Scientist: The target is profilin, a small actin-binding protein, from a Vespula wasp. Its sequence is: MAMLVGQQPLSAVFKIVTLWVSKEELAKLVQGFAEQDILTSSGVTLAGNRYIYLSGTDRVIRAKLGKVGVHCMKTTQAVVVSLYEDPIQPQQAASVVEKLGDYLVSCGY

The binder is a nanobody, starting as: EVQLVESGGGLVQAGESLRLSCAASGSLDGFLALGWYRQPPGKQREGVAAILSGDPLIYAESVKGRFAISKANAKNTVYLQMNSLRPEDTAVYYCKVLLKRRDYWGQGTQVTVSS

Computed backbone of the complex, before any changes:
Amino acid sequence: MAMLVGQQPLSAVFKIVTLWVSKEELAKLVQGFAEQDILTSSGVTLAGNRYIYLSGTDRVIRAKLGKVGVHCMKTTQAVVVSLYEDPIQPQQAASVVEKLGDYLVSCGY
Amino acid sequence: EVQLVESGGGLVQAGESLRLSCAASGSLDGFLALGWYRQPPGKQREGVAAILSGDPLIYAESVKGRFAISKANAKNTVYLQMNSLRPEDTAVYYCKVLLKRRDYWGQGTQVTVSS
């Protein structure tokens, strides 16, 4: 299962948008939370776009491609992904993704 | 700034139904998540149901098939229909809205289900 949270550039309102990631892309992303070498070597590929890996933990992955930043959070059964760009800062995207991810975890997702 | 007020809680017998309402003081346009948490006696608050932006619905496994979340946009109100209630559904139920990067919480409404 893939779930994406996107943001429109002209507003501070985050929206959930459907972005079709392949099973292979999702599998590599999920594996990358534990094995970051996969992502540092090949990048983070989402819907055919390859983002440059910046950093991560066992639950968080950050990447970028040009002006677009990516923040991913792993939950129990899902991955919440946010695409953002100016004027949204990385910390603001992280906060929204984590709040939504925490809600999903609280429901068992 | 949004204020949330829950109503519809009460004491019911097992197997009965209740409908909770959560009225918002302003527009919920732009929401990321709308829904319900509950806090059973002596336990941590847990998620019950949510409407996500774009209208996907999620439910905790323990309530799937028994509870239904919905909203009435014209009234800025979120509902939780709770059917086939069980004693373990006893809790304070809280409305929660994630809007404009902030969490808004209601004050809670008590639901007590007797056997």
């Amino acid at each position: 299962m893939a779930m994406l949270v996107g943001q429109q550039p002209l507003s501070a309102v985050f929206k959930i948008v459907t972005l079709w990631v392949s099973k292979e892309e999702l599998a590599k992303l999920v594996q990358g939370f534990a094995e970051q070498d996969i992502l540092t070597s090949s990048g983070v590929t989402l819907a055919g776009n390859r983002y440059i890996y910046l950093s991560g933990t066992d639950r968080v992955i950050r990447a970028k491609l040009g002006k677009v930043g990516v923040h991913c959070m792993k939950t129990t059964q899902a991955v919440v992904v946010s695409l953002y760009e100016d004027p949204i800062q990385p910390q603001q995207a992280a906060s929204v993704v984590e709040k939504l991810g925490d809600y999903l975890v609280s429901c068992g997702y | 700034e949004v204020q949330l007020v829950e109503s519809g809680g009460g004491l019911v017998q097992a197997g009965e139904s209740l409908r909770l309402s959560c009225a918002a003081s302003g527009s919920l346009d732009g929401f990321l998540a709308l829904g319900w948490y509950r806090q059973p006696p002596g336990k941590q608050r847990e998620g019950v149901a949510a409407i996500l932006s774009g209208d996907p619905l999620i439910y905790a496994e323990s309530v799937k098939g028994r509870f239904a979340i919905s909203k009435a946009n014209a009234k800025n109100t979120v509902y939780l229909q709770m059917n086939s209630l069980r004693p373990e559904d006893t809790a304070v139920y809280y409305c929660k809205v994630l809007l404009k990067r902030r969490d808004y919480w209601g004050q809670g409404t008590q639901v007590t289900v007797s056997s």

Where does it sit?

Colleague: Against the target's C-terminal helix, around V96, K99, L100 and Y103, and on neighboring residues such as M3, F14, I16 and Y109. Numbering is sequential along each chain, with no antibody scheme. The structures and binding effects here are all predictions, plausible perhaps but unmeasured.

Scientist: One trial puts G to K at position 35 in the binder's CDR1 and L to A at position 98 in CDR3. G35 grazes target Y103, and L98 packs against target K99 and L100. What happens?

Colleague: Predicted binding is sharply reduced, with no reliable pose. Lysine may crowd Y103, and alanine probably leaves the helix less covered. Either could be responsible.

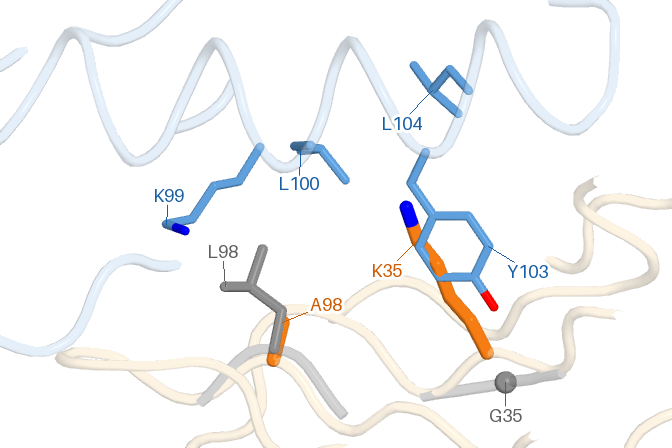
G to K at position 35 and L to A at position 98, overlaid on the earlier pose, with old side chains gray, new ones orange and target K99, L100, Y103 and L104 blue. Only one of the repeated predictions is pictured each time, with dashes for its possible hydrogen bonds; the description keeps to bonds found in a majority of the models.

Scientist: Next come L to Q at position 32, L to M at position 52 and Y to L at position 59. L32 rests on target F14 and K15, L52 on M3 and I16, and Y59 brushes C107 and Y109.

Colleague: That is a large predicted loss, and the placement becomes uncertain. Polar glutamine may suit the greasy surface poorly, though its effect isn't isolated.

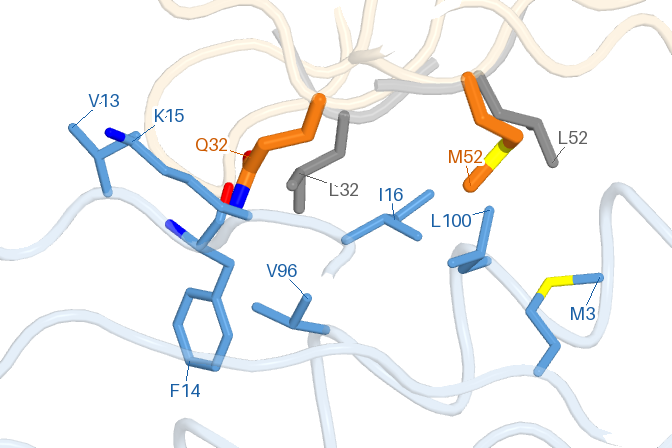
L to M at position 52 and L to Q at position 32, overlaid on the earlier pose near target M3, F14 and I16.

Scientist: What about I to Y at position 58, Y to D at position 59 and R to S at position 101? In CDR2, I58 lies against target C107 and Y109, which Y59 skims. In CDR3, R101 lies against F14 and V96.

Colleague: The set is computed to be very unfavorable, with no convincing complex. Tyrosine may fit isoleucine's space badly, and serine lacks arginine's reach.

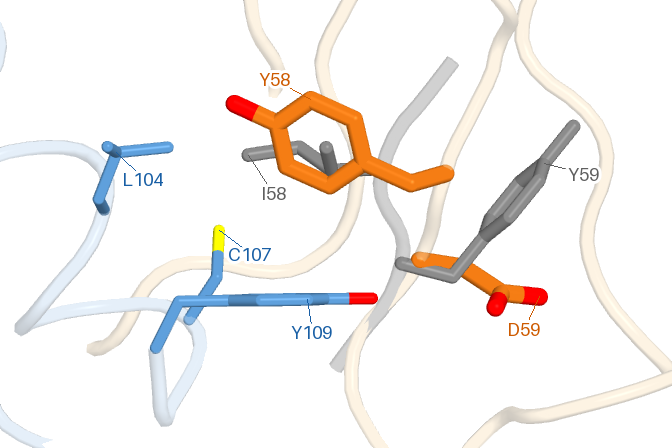
I to Y at position 58 and Y to D at position 59, overlaid on the earlier pose beside target L104, C107 and Y109.

Scientist: And L to F at position 52, I to R at position 58 and Y to N at position 59? The first touches target M3 and I16, and the others face C107 and Y109.

Colleague: They are predicted to diminish binding greatly. No dependable pose emerges, perhaps because a rigid ring and a charge replace two aliphatic side chains in nonpolar surroundings.

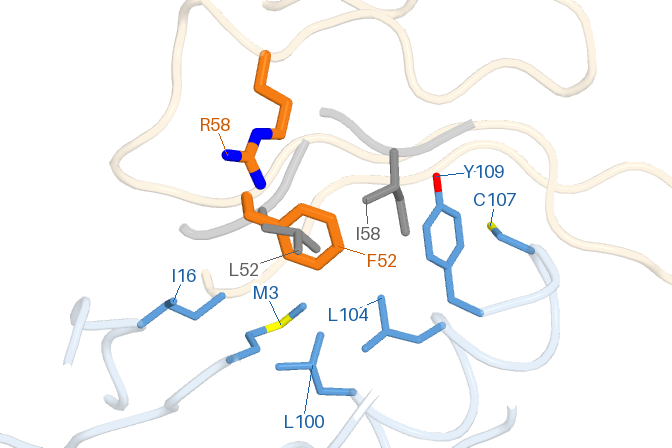
L to F at position 52 and I to R at position 58, overlaid on the earlier pose near target M3, I16, C107 and Y109.

Scientist: Take I to M at position 58 and Y to R at position 59, both by target C107 and Y109, plus L to I at position 98, which meets K99 and L100.

Colleague: Predicted binding falls steeply, and the docking is unresolved. Two of these swaps stay hydrophobic, so shape may matter, or the new arginine may be the trouble.

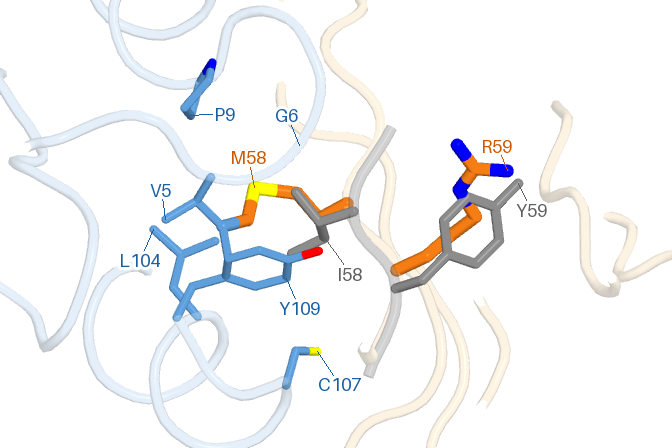
I to M at position 58 and Y to R at position 59, with target V5, L104, C107 and Y109.

Scientist: Suppose only that pair facing target C107 and Y109 changes, with I to T at position 58 and Y to N at position 59.

Colleague: Again there is a large predicted loss and no trustworthy pose. Threonine keeps isoleucine's branching but is smaller and polar, so it may cover that patch poorly. Asparagine could contribute too.

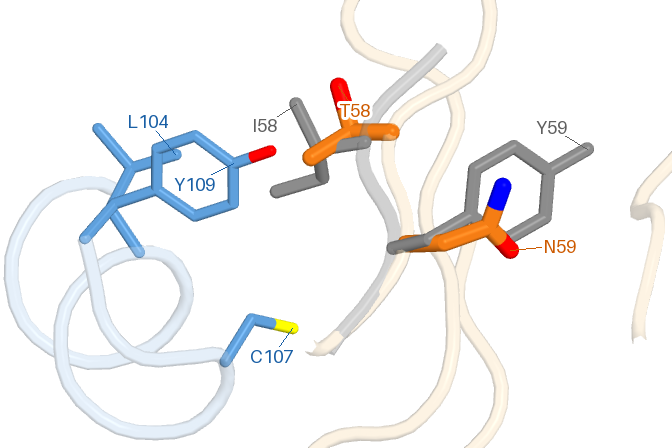
I to T at position 58 and Y to N at position 59, overlaid on the earlier pose beside target C107 and Y109.

Scientist: How about A to K at position 33, G to N at position 35 and I to G at position 58? A33 packs against target Y103, G35 grazes it, and I58 covers C107 and Y109.

Colleague: That is computed to be strongly unfavorable, leaving the orientation in doubt. Plausibly the larger residues crowd Y103, while glycine removes a packing side chain altogether.

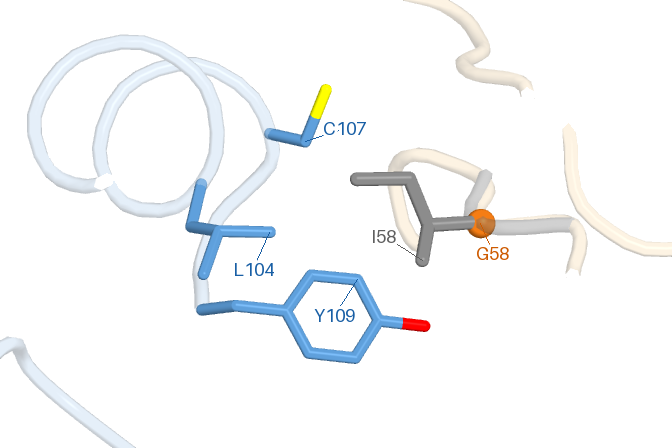
I to G at position 58, overlaid on the earlier pose with target L104, C107 and Y109.

Scientist: Another trial has A to I at position 50, L to P at position 52 and L to R at position 98. The old residues touch target Y103, M3 and I16, and K99 and L100, respectively.

Colleague: Predicted binding is much reduced, without a settled pose. Isoleucine may crowd the tyrosine, proline may distort CDR2, and arginine would bring positive charge near target K99.

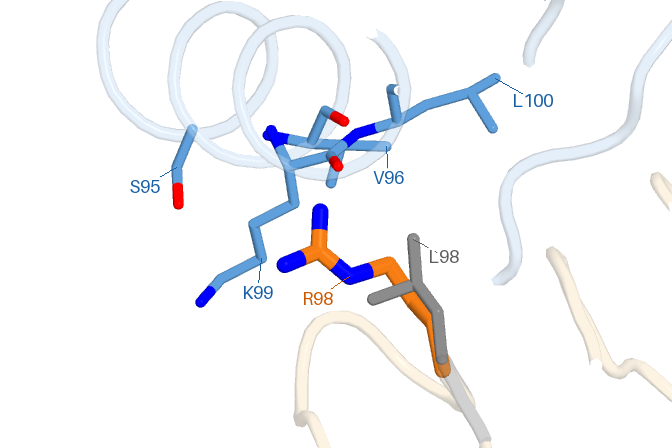
L to R at position 98, overlaid on the earlier pose by target V96, K99 and L100.

Scientist: What of Y to H at position 59 alone, where the tyrosine only skims target C107 and Y109?

Colleague: Predicted binding is improved, and this becomes the running best. Histidine touches the same residues just as lightly, so the contacts don't explain the gain.

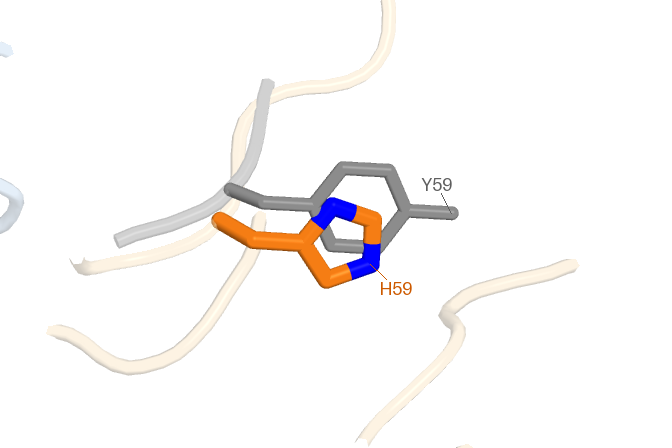
Y to H at position 59, with no target residue close enough to be drawn.

Scientist: On that design, consider S to P at position 53, H to Y at position 59 and R to P at position 101. S53 meets target I16, and H59 brushes C107 and Y109. R101 packs against F14 and V96 and hydrogen-bonds to the backbone of target A12.

Colleague: The result is a large predicted loss, with no credible placement. It undoes the histidine gain, and the prolines may strain two loops. Proline also cannot supply arginine's hydrogen bond.

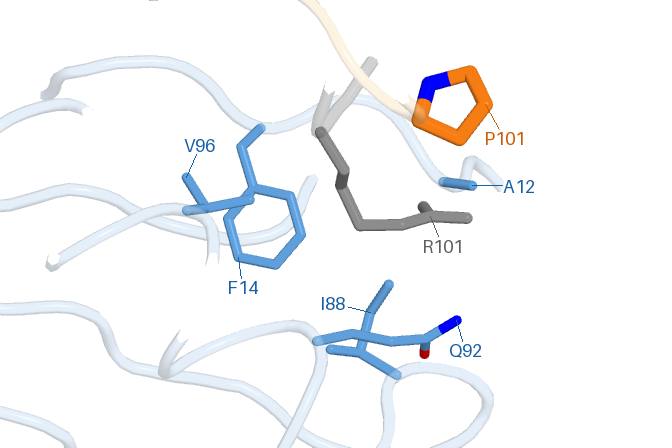
R to P at position 101, overlaid on the earlier pose near target A12, F14 and V96.

Scientist: Then P to Q at position 56 and K to F at position 100? P56 has no lasting target contact, and K100 just reaches target V13.

Colleague: The pair is predicted to boost binding and is carried forward. Q56 packs against target F14 and hydrogen-bonds to the K15 backbone, while F100 settles on I88 and V96. These additions probably outweigh binder L32 leaving F14 and binder L52 leaving M3.

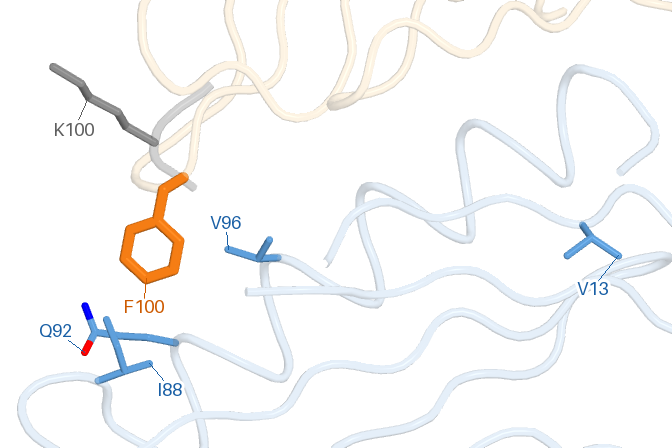
K to F at position 100, with target V13, I88, Q92 and V96.

Scientist: Now L to I at position 28, L to I at position 32 and S to I at position 53. L28 makes no consistent contact, L32 now sits on target V96, and S53 on I16.

Colleague: Together they give a predicted gain and a new running best. I32 spans target M3, V96 and L100, I53 stays on I16, and I28 still has no regular partner. Binder F100 adds Q92, and at target S106 a backbone hydrogen bond from binder G47 appears as binder Y37 lets go. Fuller hydrophobic packing is a likely reason, though no mutation earns the credit alone.

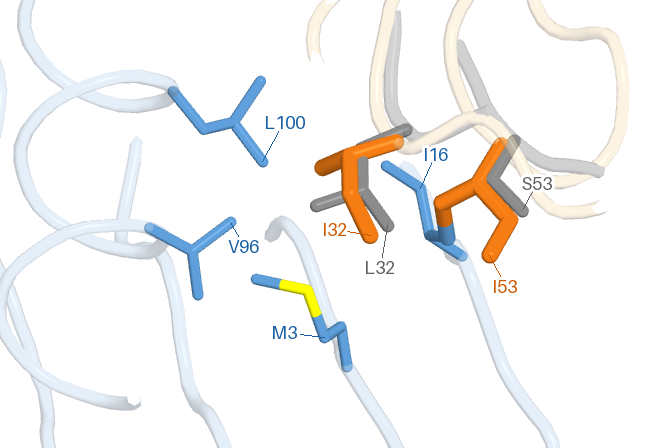
L to I at position 32 and S to I at position 53, with target M3, I16, V96 and L100.

Scientist: What does G to P at position 35 do by itself? The glycine hardly meets target Y103.

Colleague: Predicted binding is reduced. Proline packs against Y103, as binder I58 now does, but binder A33 loses that tyrosine, I32 loses target L100, and L52 loses target L104. Filling this space seems to unseat the neighbors.

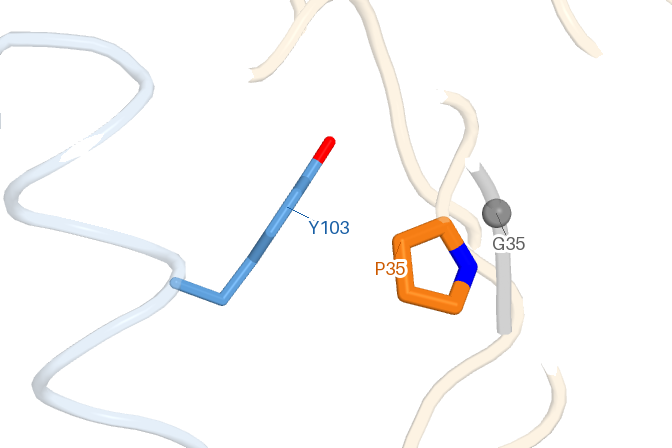
G to P at position 35, beside target Y103.

Scientist: Next are Q to K at position 56, K to R at position 96 and F to I at position 100. Q56 touches target F14 and bonds to the K15 backbone, K96 lies on Y103, and F100 covers M1, I88, Q92 and V96.

Colleague: This is computed to be favorable, so all three join the running best. K56 keeps F14 without the hydrogen bond, R96 stays on Y103, and I100 retains only M1. Thinner contacts don't account for a gain. Arginine's flat, charged end might suit the tyrosine ring, but that is conjecture.

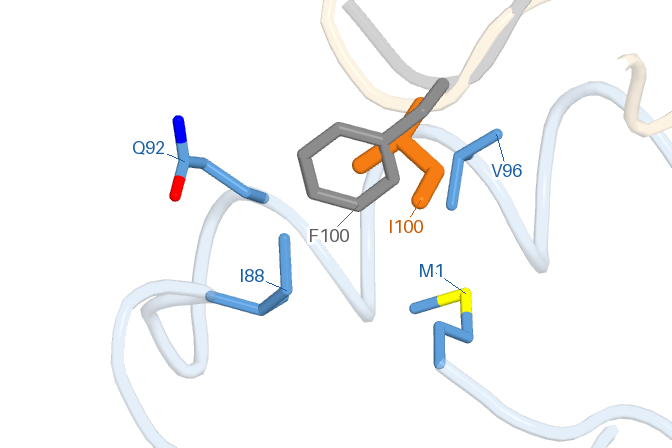
F to I at position 100, with target M1, I88, Q92 and V96.

Scientist: And I to V at position 58, R to Q at position 96 and I to M at position 100? I58 contacts target C107 and Y109, R96 contacts Y103, and I100 contacts M1.

Colleague: They are predicted to diminish binding severely, and no clear pose remains. Valine shortens one packing group and glutamine removes the charge beside Y103, either of which could matter.

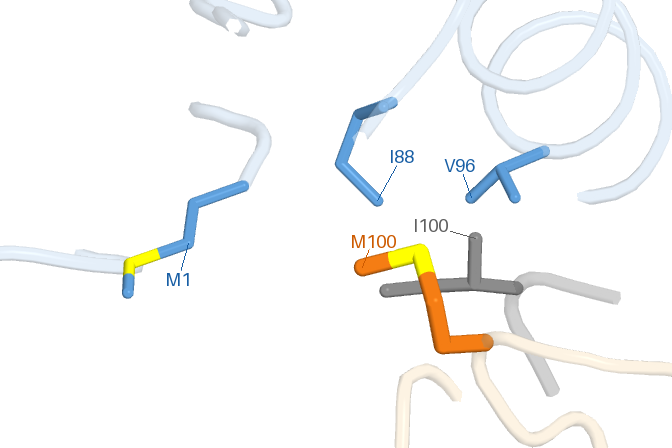
I to M at position 100, with target M1, I88 and V96.

Scientist: Consider I to V at position 32, R to S at position 96 and D to T at position 103. I32 covers target M3, V96 and L100, R96 rests on Y103, and binder D103 forms a salt bridge with target K99.

Colleague: Predicted binding drops a long way. V32 keeps the same partners, but S96 loses steady contact, T103 only grazes K99, and binder L52 comes off target L104. That points toward the lost tyrosine contact and salt bridge, without separating them.

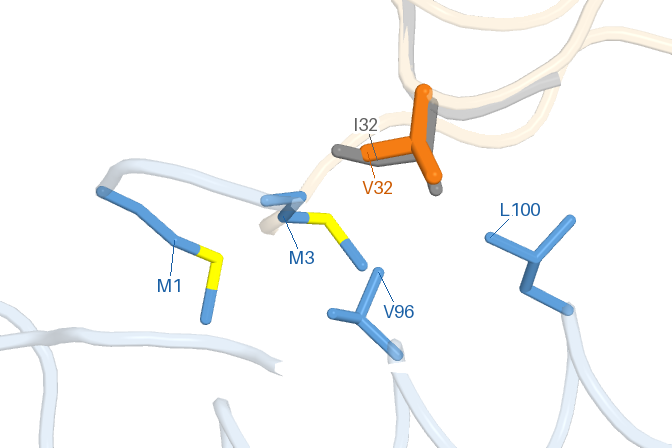
I to V at position 32, with target M1, M3, V96 and L100.

Scientist: What about just A to R at position 33, where alanine sits against target Y103?

Colleague: It is computed to be highly unfavorable, with no reliable docking. This single mutation suggests there is no room for a long, charged side chain, which also fits the earlier trial with lysine here.

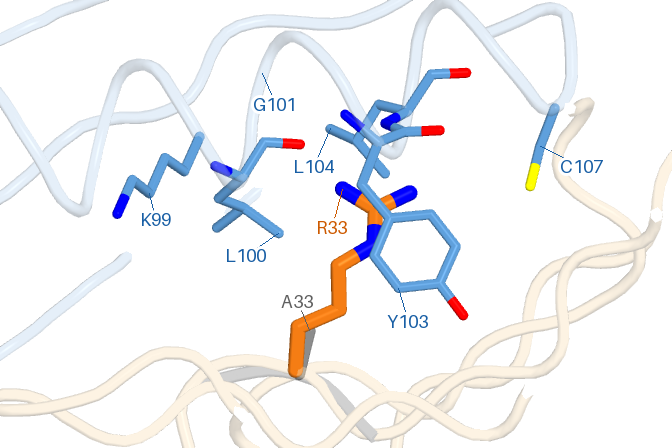
A to R at position 33, overlaid on the earlier pose among target K99, L100, Y103 and L104.

Scientist: Then there are L to F at position 34, I to N at position 53 and I to M at position 100. L34 brushes target Y103, I53 packs against I16, and I100 against M1.

Colleague: That is a predicted loss. M100 spreads over target M1, I88, Q92 and V96, but F34 has no stable contact, N53 only skims I16 and T18, and binder L98 leaves target V96. Weaker packing on I16 may contribute, and broader contact at position 100 doesn't rescue the set.

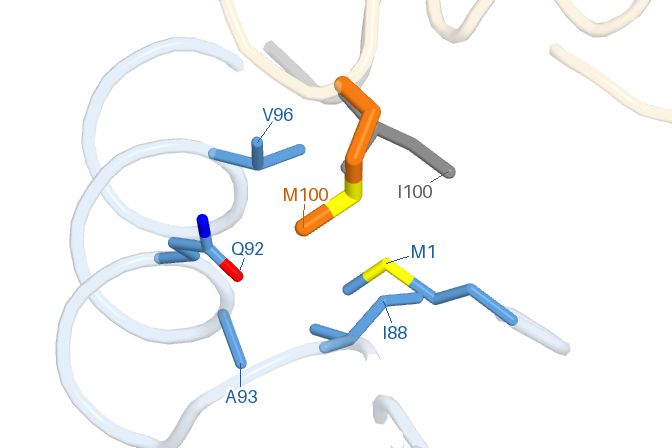
I to M at position 100, with target M1, I88, Q92, A93 and V96.

Scientist: And I to M at position 53, replacing the isoleucine on target I16?

Colleague: Predicted binding is essentially unchanged, so the running best keeps isoleucine. Methionine holds I16 and reaches target M3, and binder D103 adds packing against target K99. Either hydrophobic side chain appears to serve.

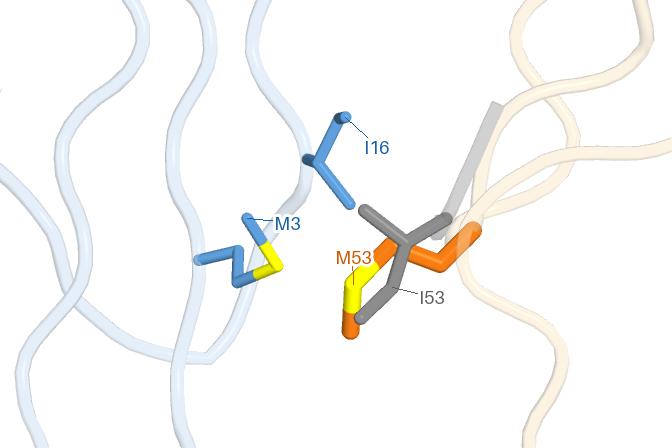
I to M at position 53, with target M3 and I16.

Scientist: Which design is best overall?

Colleague: The one carrying I28, I32, I53, K56, H59, R96 and I100. Its predicted binding is greatly improved over the start, with a confidently modelled interface. Its sequence is: EVQLVESGGGLVQAGESLRLSCAASGSIDGFIALGWYRQPPGKQREGVAAILIGDKLIHAESVKGRFAISKANAKNTVYLQMNSLRPEDTAVYYCRVLLIRRDYWGQGTQVTVSS

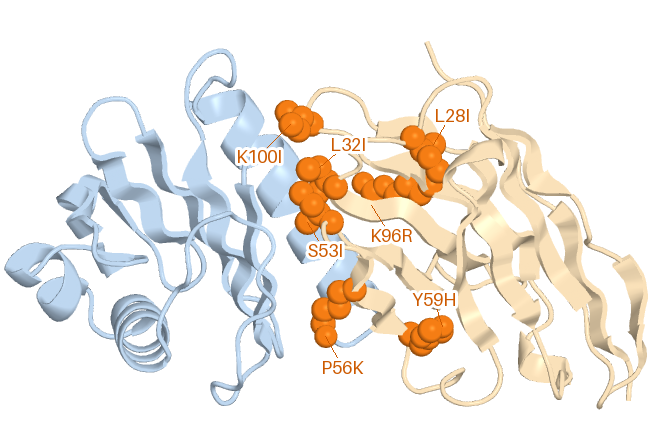
The whole final complex, target pale blue and binder pale orange, with side chains that differ from the start as orange spheres.

Scientist: So what does this target want from a binder?

Colleague: The predictions favor a close fit around target Y103. Binder A33, A50, Y37 and R96 pack against it, and the backbones of binder W36 and A49 hydrogen-bond to it. Keep position 33 small, glycine at 35, and a long, positive side chain at 96.

Around that center they favor aliphatic residues: I32 and L98 on target V96 and L100, L52 on L104, isoleucine or methionine at 53 on I16, and I58 on C107 and Y109. Binder D103 supplies a negative partner for target K99, and histidine is preferred to tyrosine at 59. At the edges, K56 meets target F14 and I100 meets M1.

They argue against crowding Y103, shortening the side chains at 96 and 103 together, or replacing I58. Every variant at 58 carries a large predicted loss, though always alongside other mutations. Avoid adding contacts for their own sake, especially where they displace the packing around Y103.